# Designing a minibinder for a Streptomyces DUF756 protein

The target is a DUF756 domain-containing protein from Streptomyces.

Target sequence: MTDADGGSVARMRVTNRGTDSLELILEPYGSDHWLRPRETFVVVAYGFGDADPFEVEHEPAVVTVHLGGHGHVTDVRGDGVACAHGRPETCEETPV

Starting binder: SEELERRRRELEDLKKRFLRLMEVYHRRGSPEEREKIDKAKNSAELYLDENGRIVIRVDPGIEPPPNVELMYEVMAEKYNAKLIR

Folding the sequences together gives this model.
């Protein structure tokens, strides 16, 4: 699909190789995503022009991806991922 | 009221995210962009108006870099805030 008007699209895979849930935060949107152990998500970026498409910050249990433009997160098939997916607290609603 | 308390907590969350993102953008920026980001950070006002709506007021005399512009737009949408230029 030609979402870009001749601009570049960048994709970055993020895989949780740990044994606990890994929070993935996509800024500036602030969307929370959680990778279960062994899960892979794809961060898609577009509209970043000459900027770096991604800057990644790693903390214990949290990866924050700062986009140079617009973007979103999908699974490896390209389908969207719900913000509460894999959240360690396991409530039906997002707590706090 | 519960709604006002919720909006206060949202404003506090927005302020923290604002400062954190400005630090990131400053670190990534060129010398020219860093100056613009510093001016934008120091002049922006985030508050609750008399109706309890979150307001993001930015200085119209400062032209922020595109990533800061995007941040303002996204934050206004996410928090149902009023963006005043």
């Amino acid at each position: 699909m030609t979402d870009a008007d001749g601009g570049s699209v960048a994709r970055m895979r993020v895989t949780n190789r740990g044994t606990d849930s890994l929070e993935l935060i996509l800024e500036p949107y602030g969307s929370d995503h959680w990778l279960r152990p062994r899960e892979t998500f794809v961060v898609v970026a577009y509209g970043f022009g000459d900027a770096d498409p991604f800057e990644v910050e790693h903390e214990p249990a949290v990866v924050t991806v700062h986009l140079g433009g617009h973007g979103h997160v999908t699974d490896v098939r390209g389908d969207g991922v719900a913000c509460a997916h894999g959240r360690p607290e396991t409530c039906e609603e997002t707590p706090v | 009221s519960e709604e006002l308390e919720r909006r206060r907590r949202e404003l506090e969350d927005l302020k923290k995210r604002f400062l954190r993102l400005m630090e990131v953008y400053h670190r990534r920026g060129s010398p020219e962009e860093r100056e613009k980001i510093d001016k934008a950070k120091n002049s922006a006002e985030l508050y609750l108006d008399e109706n309890g709506r979150i307001v993001i007021r930015v200085d119209p005399g400062i032209e922020p870099p595109p990533n800061v512009e995007l941040m303002y737009e996204v934050m206004a949408e996410k928090y149902n805030a009023k963006l005043i230029r």

Every structure and outcome here comes from computer prediction, not laboratory measurement.

## 1. Binder position 25

Relative to the starting binder, our first baseline, Y to R at position 25 weakens the predicted association. Y25, on helix 1, only brushes target P28, and the candidate has no reliable bound structure to explain the loss. One possibility is that the ring supports the binder's fold.

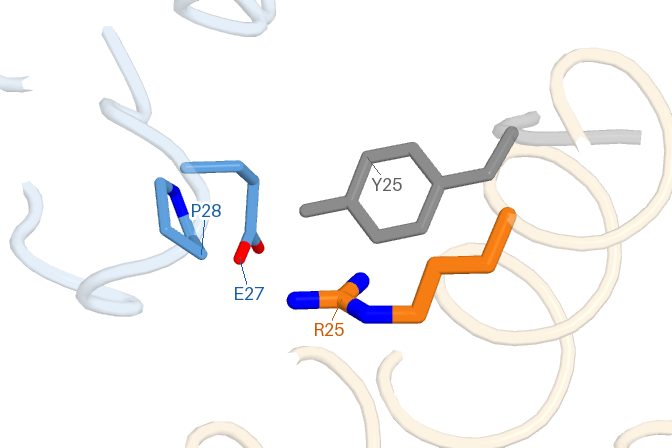
Y to R at position 25 beside target E27 and P28, with the old side chain gray, the new one orange and target residues blue. Dashes in these pictures mark polar contacts in a single prediction; the text counts only contacts that most of the models share.

## 2. Binder position 70

As long as L to F at position 70 is included, the binder is expected to outbind the baseline. L70, on helix 3, rests against target P28 and G69. F70 keeps P28 and trades G69 for target Y29 and H70, ring-bearing residues that plausibly suit its broad nonpolar face. This candidate becomes the baseline.

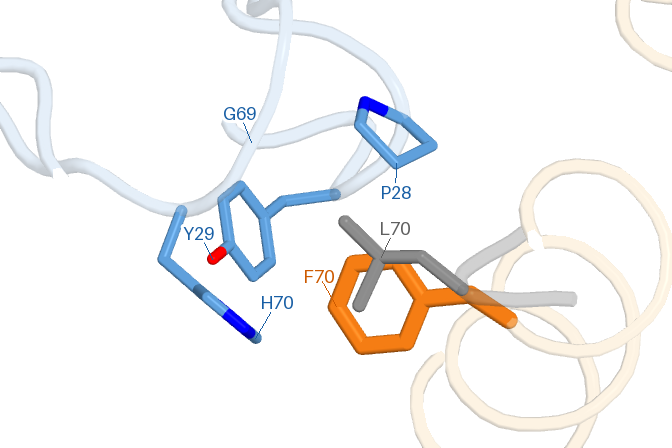
L to F at position 70, with target P28, Y29, G69 and H70.

## 3. Binder positions 28 and 70

The candidate with R to M at position 28 and F to V at position 70 is a far better predicted binder than the baseline. In the baseline, R28 only grazes target E55, L67 and G68. M28 nestles among target D52, F54, E55, H66 and L67, and its backbone hydrogen-bonds to that of D52. A flexible, uncharged side chain seems to suit this partly hydrophobic site.

The smaller V70 keeps target P28 and Y29 but loses H70. Elsewhere, binder R27, S30 and P66 gain packing against target E55, D50 and H70 respectively, while binder R17, L21 and V74 lose contacts with target P28. Neither swap can be credited alone, and both enter the baseline.

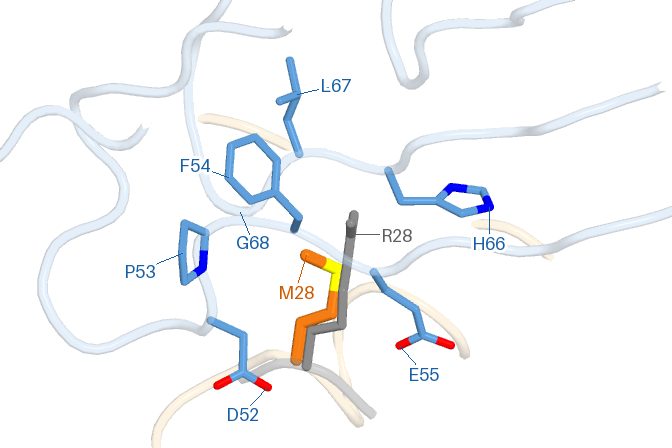
R to M at position 28, with the old binder laid onto the new pose near target D52, F54, E55, H66 and L67.

## 4. Binder positions 10 and 66

The swaps are E to L at position 10 and P to A at position 66, and the predicted hold is neither tighter nor looser. Position 10 has no lasting target contact either way. A66 keeps the proline's contact with target H70 and adds G69, to no evident benefit. Neither swap is kept.

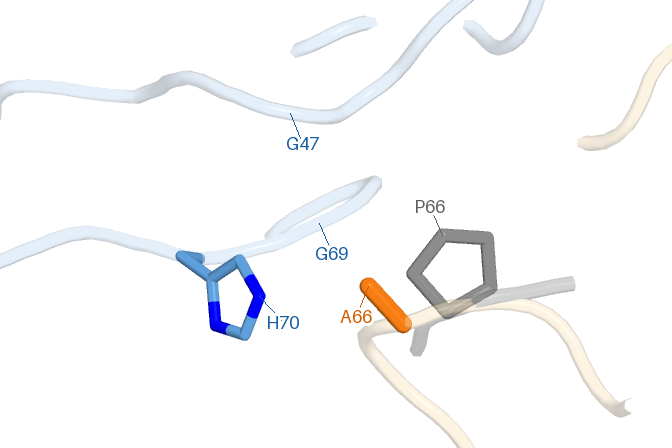
P to A at position 66, with target G47, G69 and H70.

## 5. Binder position 43

Compared with the baseline, S to T at position 43 gives equivalent predicted binding. Neither side chain steadily engages the target from this site on helix 2, so the extra methyl group probably has little to act on. The baseline stands.

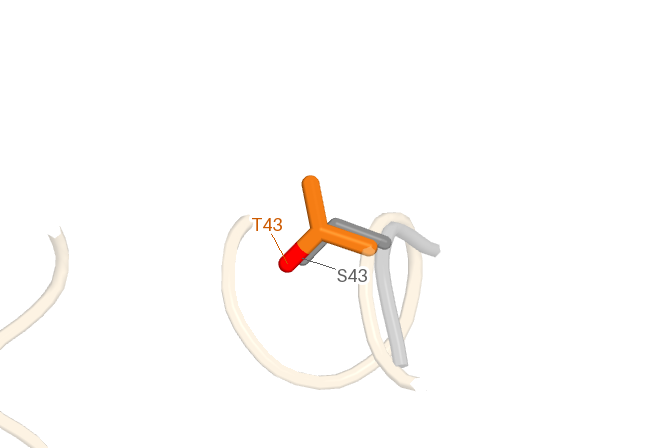
S to T at position 43, with no target residue close enough to draw.

## 6. Binder position 74

With V to I at position 74, the binder is expected to bind just as before. Both branched, nonpolar side chains lie against target Y29, and the added carbon finds no new partner. V74 stays.

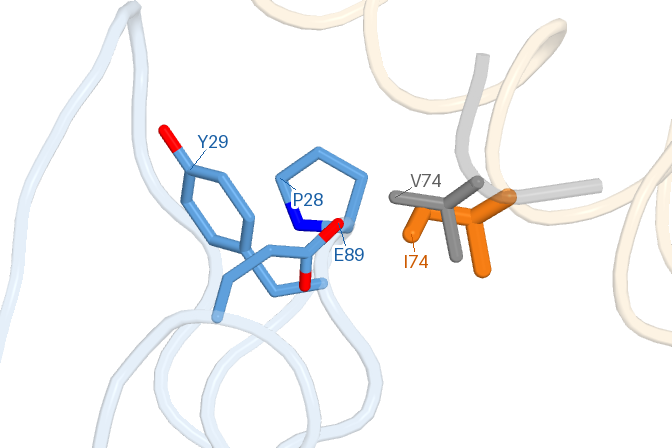
V to I at position 74, with target P28, Y29 and E89.

## 7. Binder positions 67 and 71

Relative to the baseline, N to L at position 67 with M to A at position 71 greatly weakens the predicted association. N67 sits against target P28, G68 and G69 and hydrogen-bonds to the backbone of target L67 and G68, whereas M71 only skims P28. The candidate cannot be placed reliably. Leucine's side chain cannot form those hydrogen bonds, a likely cause, although the alanine may contribute. Both swaps are dropped.

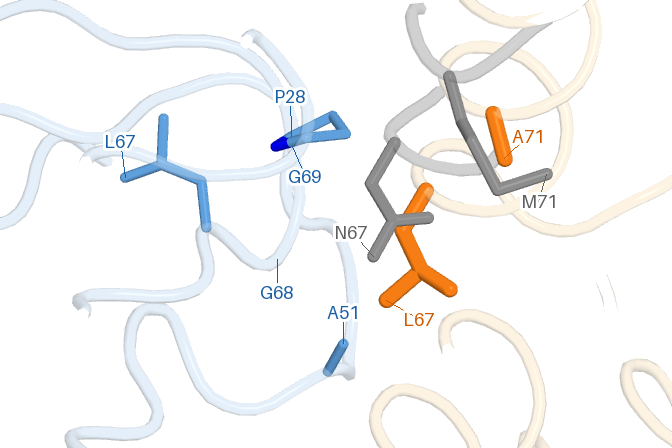
N to L at position 67 and M to A at position 71, with target P28, L67, G68 and G69.

## 8. Binder positions 20 and 74

As long as it carries R to Q at position 20 and V to L at position 74, the binder is predicted to underperform the baseline. R20 forms a salt bridge with target E57, while neutral Q20 finds no steady partner. L74 still meets target Y29, as valine does. The missing charge pair is the likelier cause, though it is not isolated. Neither swap is kept.

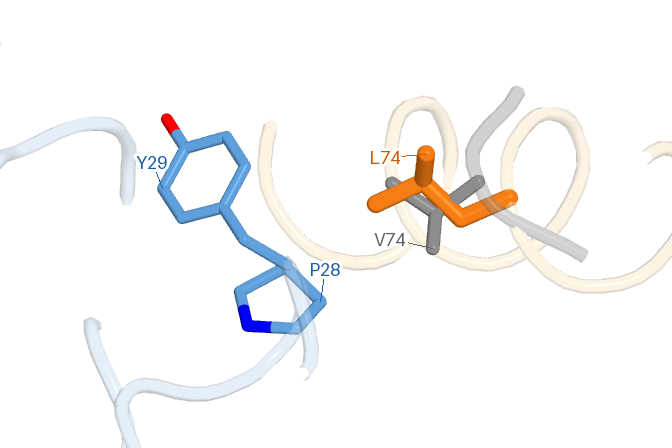
V to L at position 74, with target P28 and Y29.

## 9. Binder positions 27 and 71

The candidate with R to H at position 27 and M to Q at position 71 is a worse predicted binder than the baseline. R27 forms salt bridges with target E55 and E57; the shorter, mostly neutral H27 only grazes target D52 and E55. Q71 meets target P28 more fully than methionine does and adds a hydrogen bond to target E27. The lost bridges may outweigh those gains, and the baseline stands.

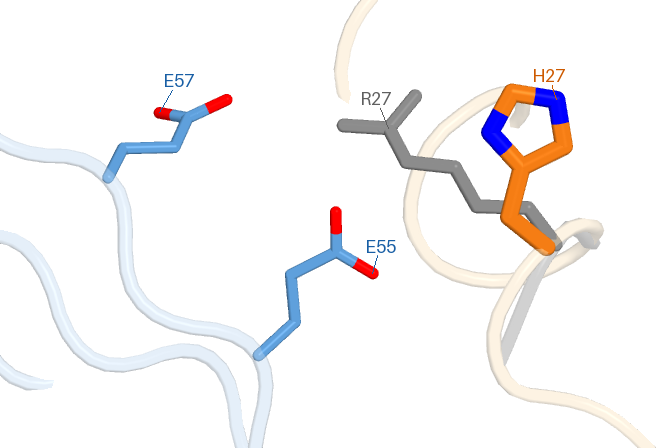
R to H at position 27, with target E55 and E57.

## 10. Binder position 20

The swap is R to K at position 20, and the modelled hold is about the same. Lysine preserves the salt bridge with target E57. Together with candidate 8, this suggests that positive charge matters more here than side-chain shape. R20 stays.

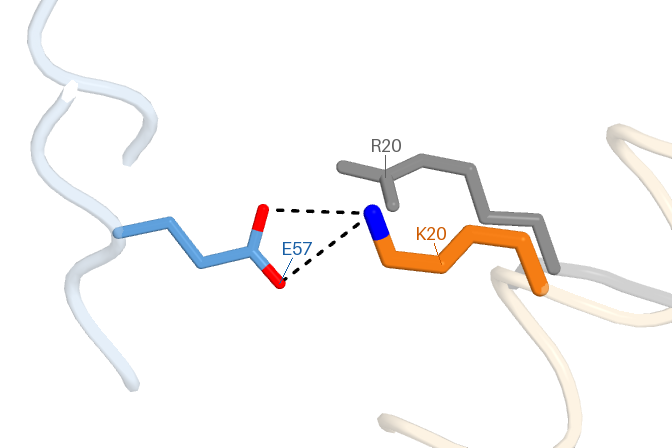
R to K at position 20, with target E57.

## 11. Binder position 74

Set against the baseline, V to W at position 74 gives far worse predicted binding. W74 keeps the valine's packing with target Y29, hydrogen-bonds to its backbone and reaches target G30. These added contacts do not explain the loss, though the bulky ring may disturb how helix 3 sits. The swap is dropped.

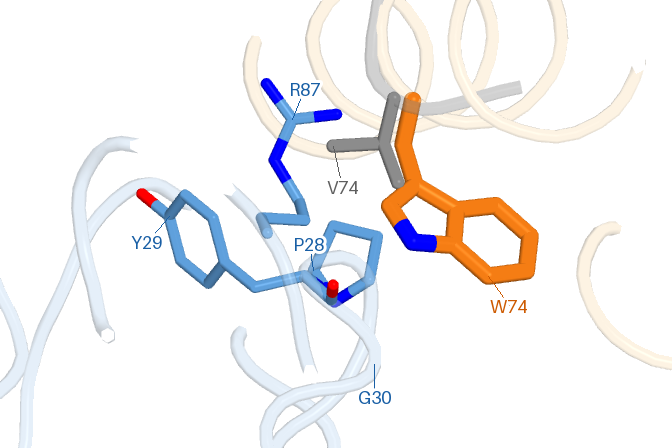
V to W at position 74, with target P28, Y29, G30 and R87.

## 12. Binder position 63

With E to N at position 63, the binder is predicted to bind much as before. This loop position makes no consistent target contact with either residue, so its charge appears dispensable. The baseline is unchanged.

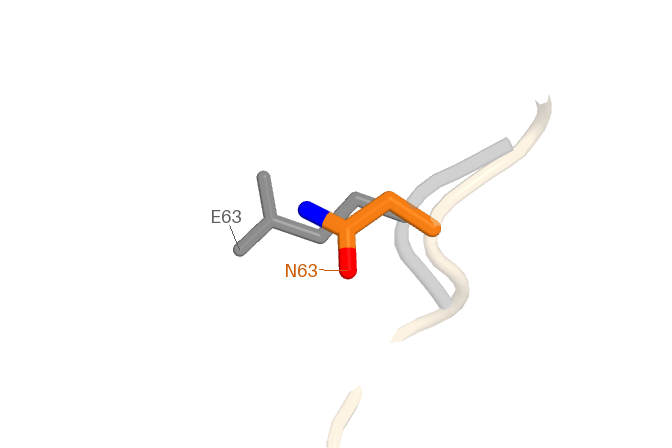
E to N at position 63, with no target residue near enough to show.

## 13. Binder positions 25 and 74

Relative to the baseline, Y to E at position 25 with V to L at position 74 sharply weakens the predicted association. Y25 lightly touches target E27, P28, H66 and L67, and V74 leans on target Y29. No dependable bound structure emerges for the candidate. Losing the ring and placing an acid near target E27 may both hurt, but leucine could share the blame. Neither swap is kept.

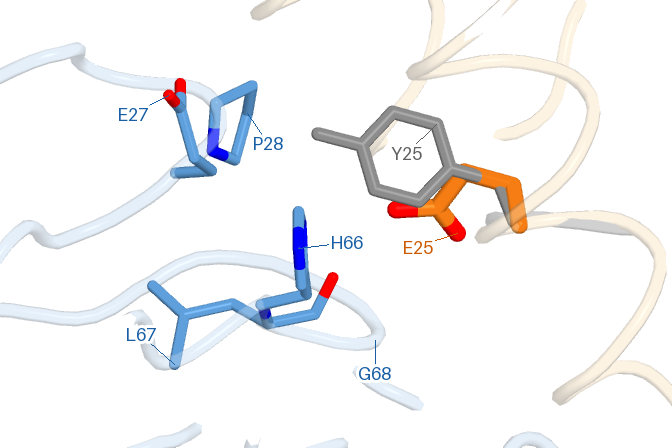
Y to E at position 25, with the candidate laid onto the baseline's pose near target E27, P28, H66 and L67.

## 14. Binder positions 66 and 67

As long as P to G at position 66 and N to E at position 67 are included, predicted binding falls far below the baseline. G66 retains only a trace of the proline's contact with target H70. E67 still meets target G68 and G69 but loses P28 and the hydrogen bonds to the target backbone. Unlike asparagine, charged glutamate has no side-chain hydrogen to donate, and glycine may loosen the helix; either could matter. Both swaps are dropped.

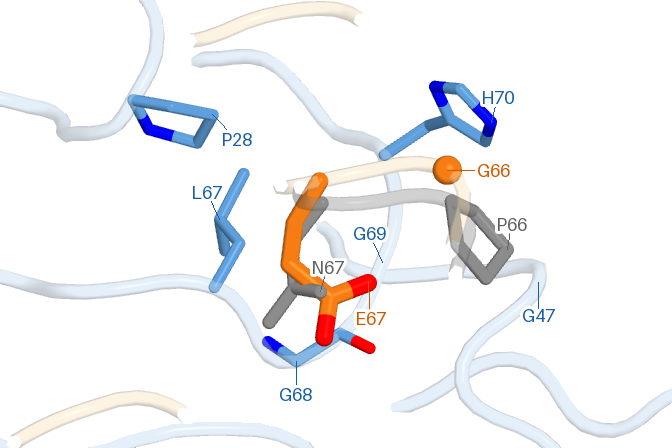
P to G at position 66 and N to E at position 67, with target P28, L67, G68, G69 and H70.

## 15. Binder positions 17, 25 and 27

The candidate with R to L at position 17, Y to T at position 25 and R to Q at position 27 is a far worse predicted binder. In the baseline, R17 pairs with target E27, R27 pairs with target E55 and E57, and Y25 makes only glancing contacts. The candidate's placement is uncertain. Removing two positive charges and a ring is plausibly costly, but the effects cannot be separated. The baseline stands.

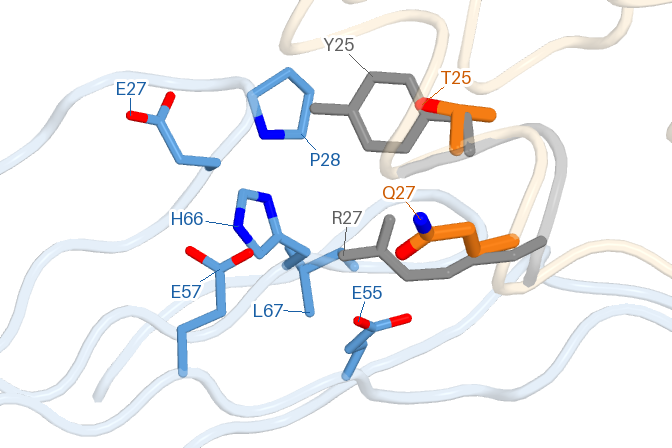
Y to T at position 25 and R to Q at position 27, laid onto the baseline's pose near target E27, P28, E55, E57, H66 and L67.

## 16. Binder positions 21, 33 and 70

The swaps are L to A at position 21, E to D at position 33 and V to I at position 70, and the predicted hold is tighter. I70 keeps target P28 and Y29 and adds H70, the same partners F70 has in candidate 2. A21 gives up faint contacts with target E27 and H66. Where E33 brushes target F48, D50 and A51, D33 brushes only A51. Binder R17 also loses its salt bridge with target E27.

Isoleucine's extra reach is a plausible source of the gain, but no candidate isolates it. All three swaps enter the baseline.

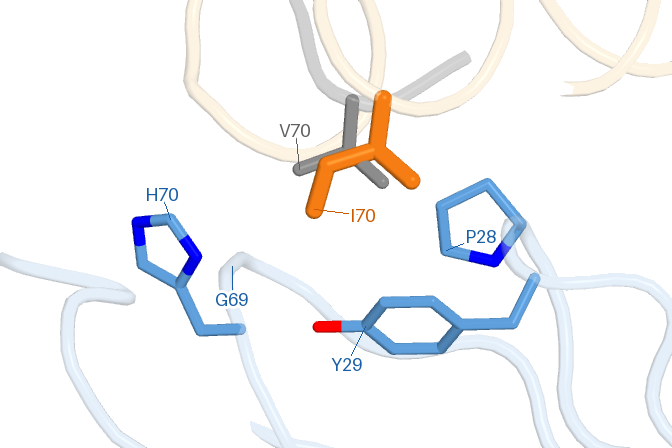
V to I at position 70, with target P28, Y29, G69 and H70.

## 17. Binder positions 25 and 78

Compared with the baseline, Y to F at position 25 plus K to R at position 78 gives equivalent predicted binding. F25 settles against target P28 in place of tyrosine's light contacts, suggesting that the ring matters more than the hydroxyl. R78 skims target Y29 and G30, where lysine has no steady contact. Neither swap is kept.

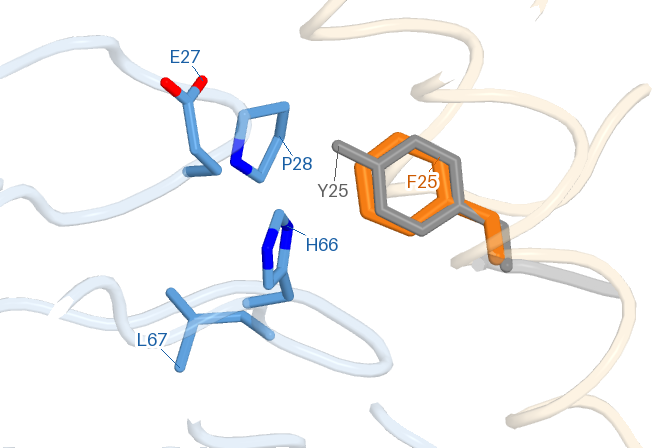
Y to F at position 25, with target E27, P28, H66 and L67.

## What the target wants from a binder

Candidate 16 is the best overall, with far better predicted binding than the start, from which it differs by A21, M28, D33 and I70.

Final binder: SEELERRRRELEDLKKRFLRAMEVYHRMGSPEDREKIDKAKNSAELYLDENGRIVIRVDPGIEPPPNVEIMYEVMAEKYNAKLIR

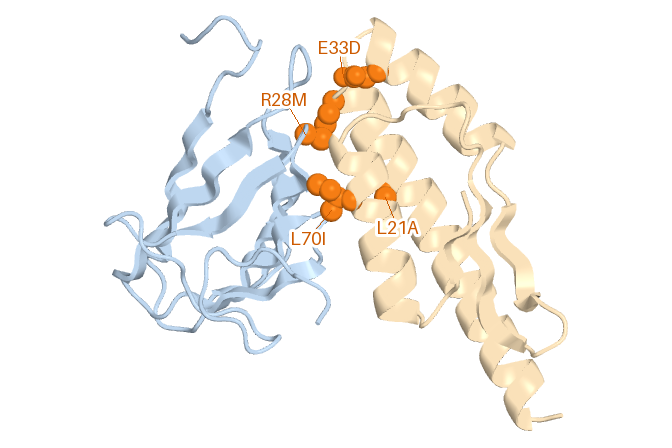
The whole final complex, with the target pale blue, the binder pale orange and side chains that differ from the start as orange spheres.

On binder helix 1, the predictions favor a flexible nonpolar residue, M28, against the target patch around F54, H66 and L67, with binder V24 also meeting H66. They favor positive charge facing target E55 and E57: arginine at position 27 and arginine or lysine at 20. Position 25 appears to need an aromatic ring despite its light contacts.

On helix 3, they favor N67 for hydrogen bonds to the target backbone at L67 and G68, and proline or alanine at position 66 beside target H70. Position 70 suits a hydrophobic residue such as isoleucine that spans target P28, Y29 and H70, and position 74 suits valine or isoleucine against Y29.

The predictions disfavor arginine at 25 and tryptophan at 74. With less certainty, because the swaps come in combination, they also disfavor other nonaromatic residues at 25, neutral ones at 20 or 27, and loss of the amide at 67.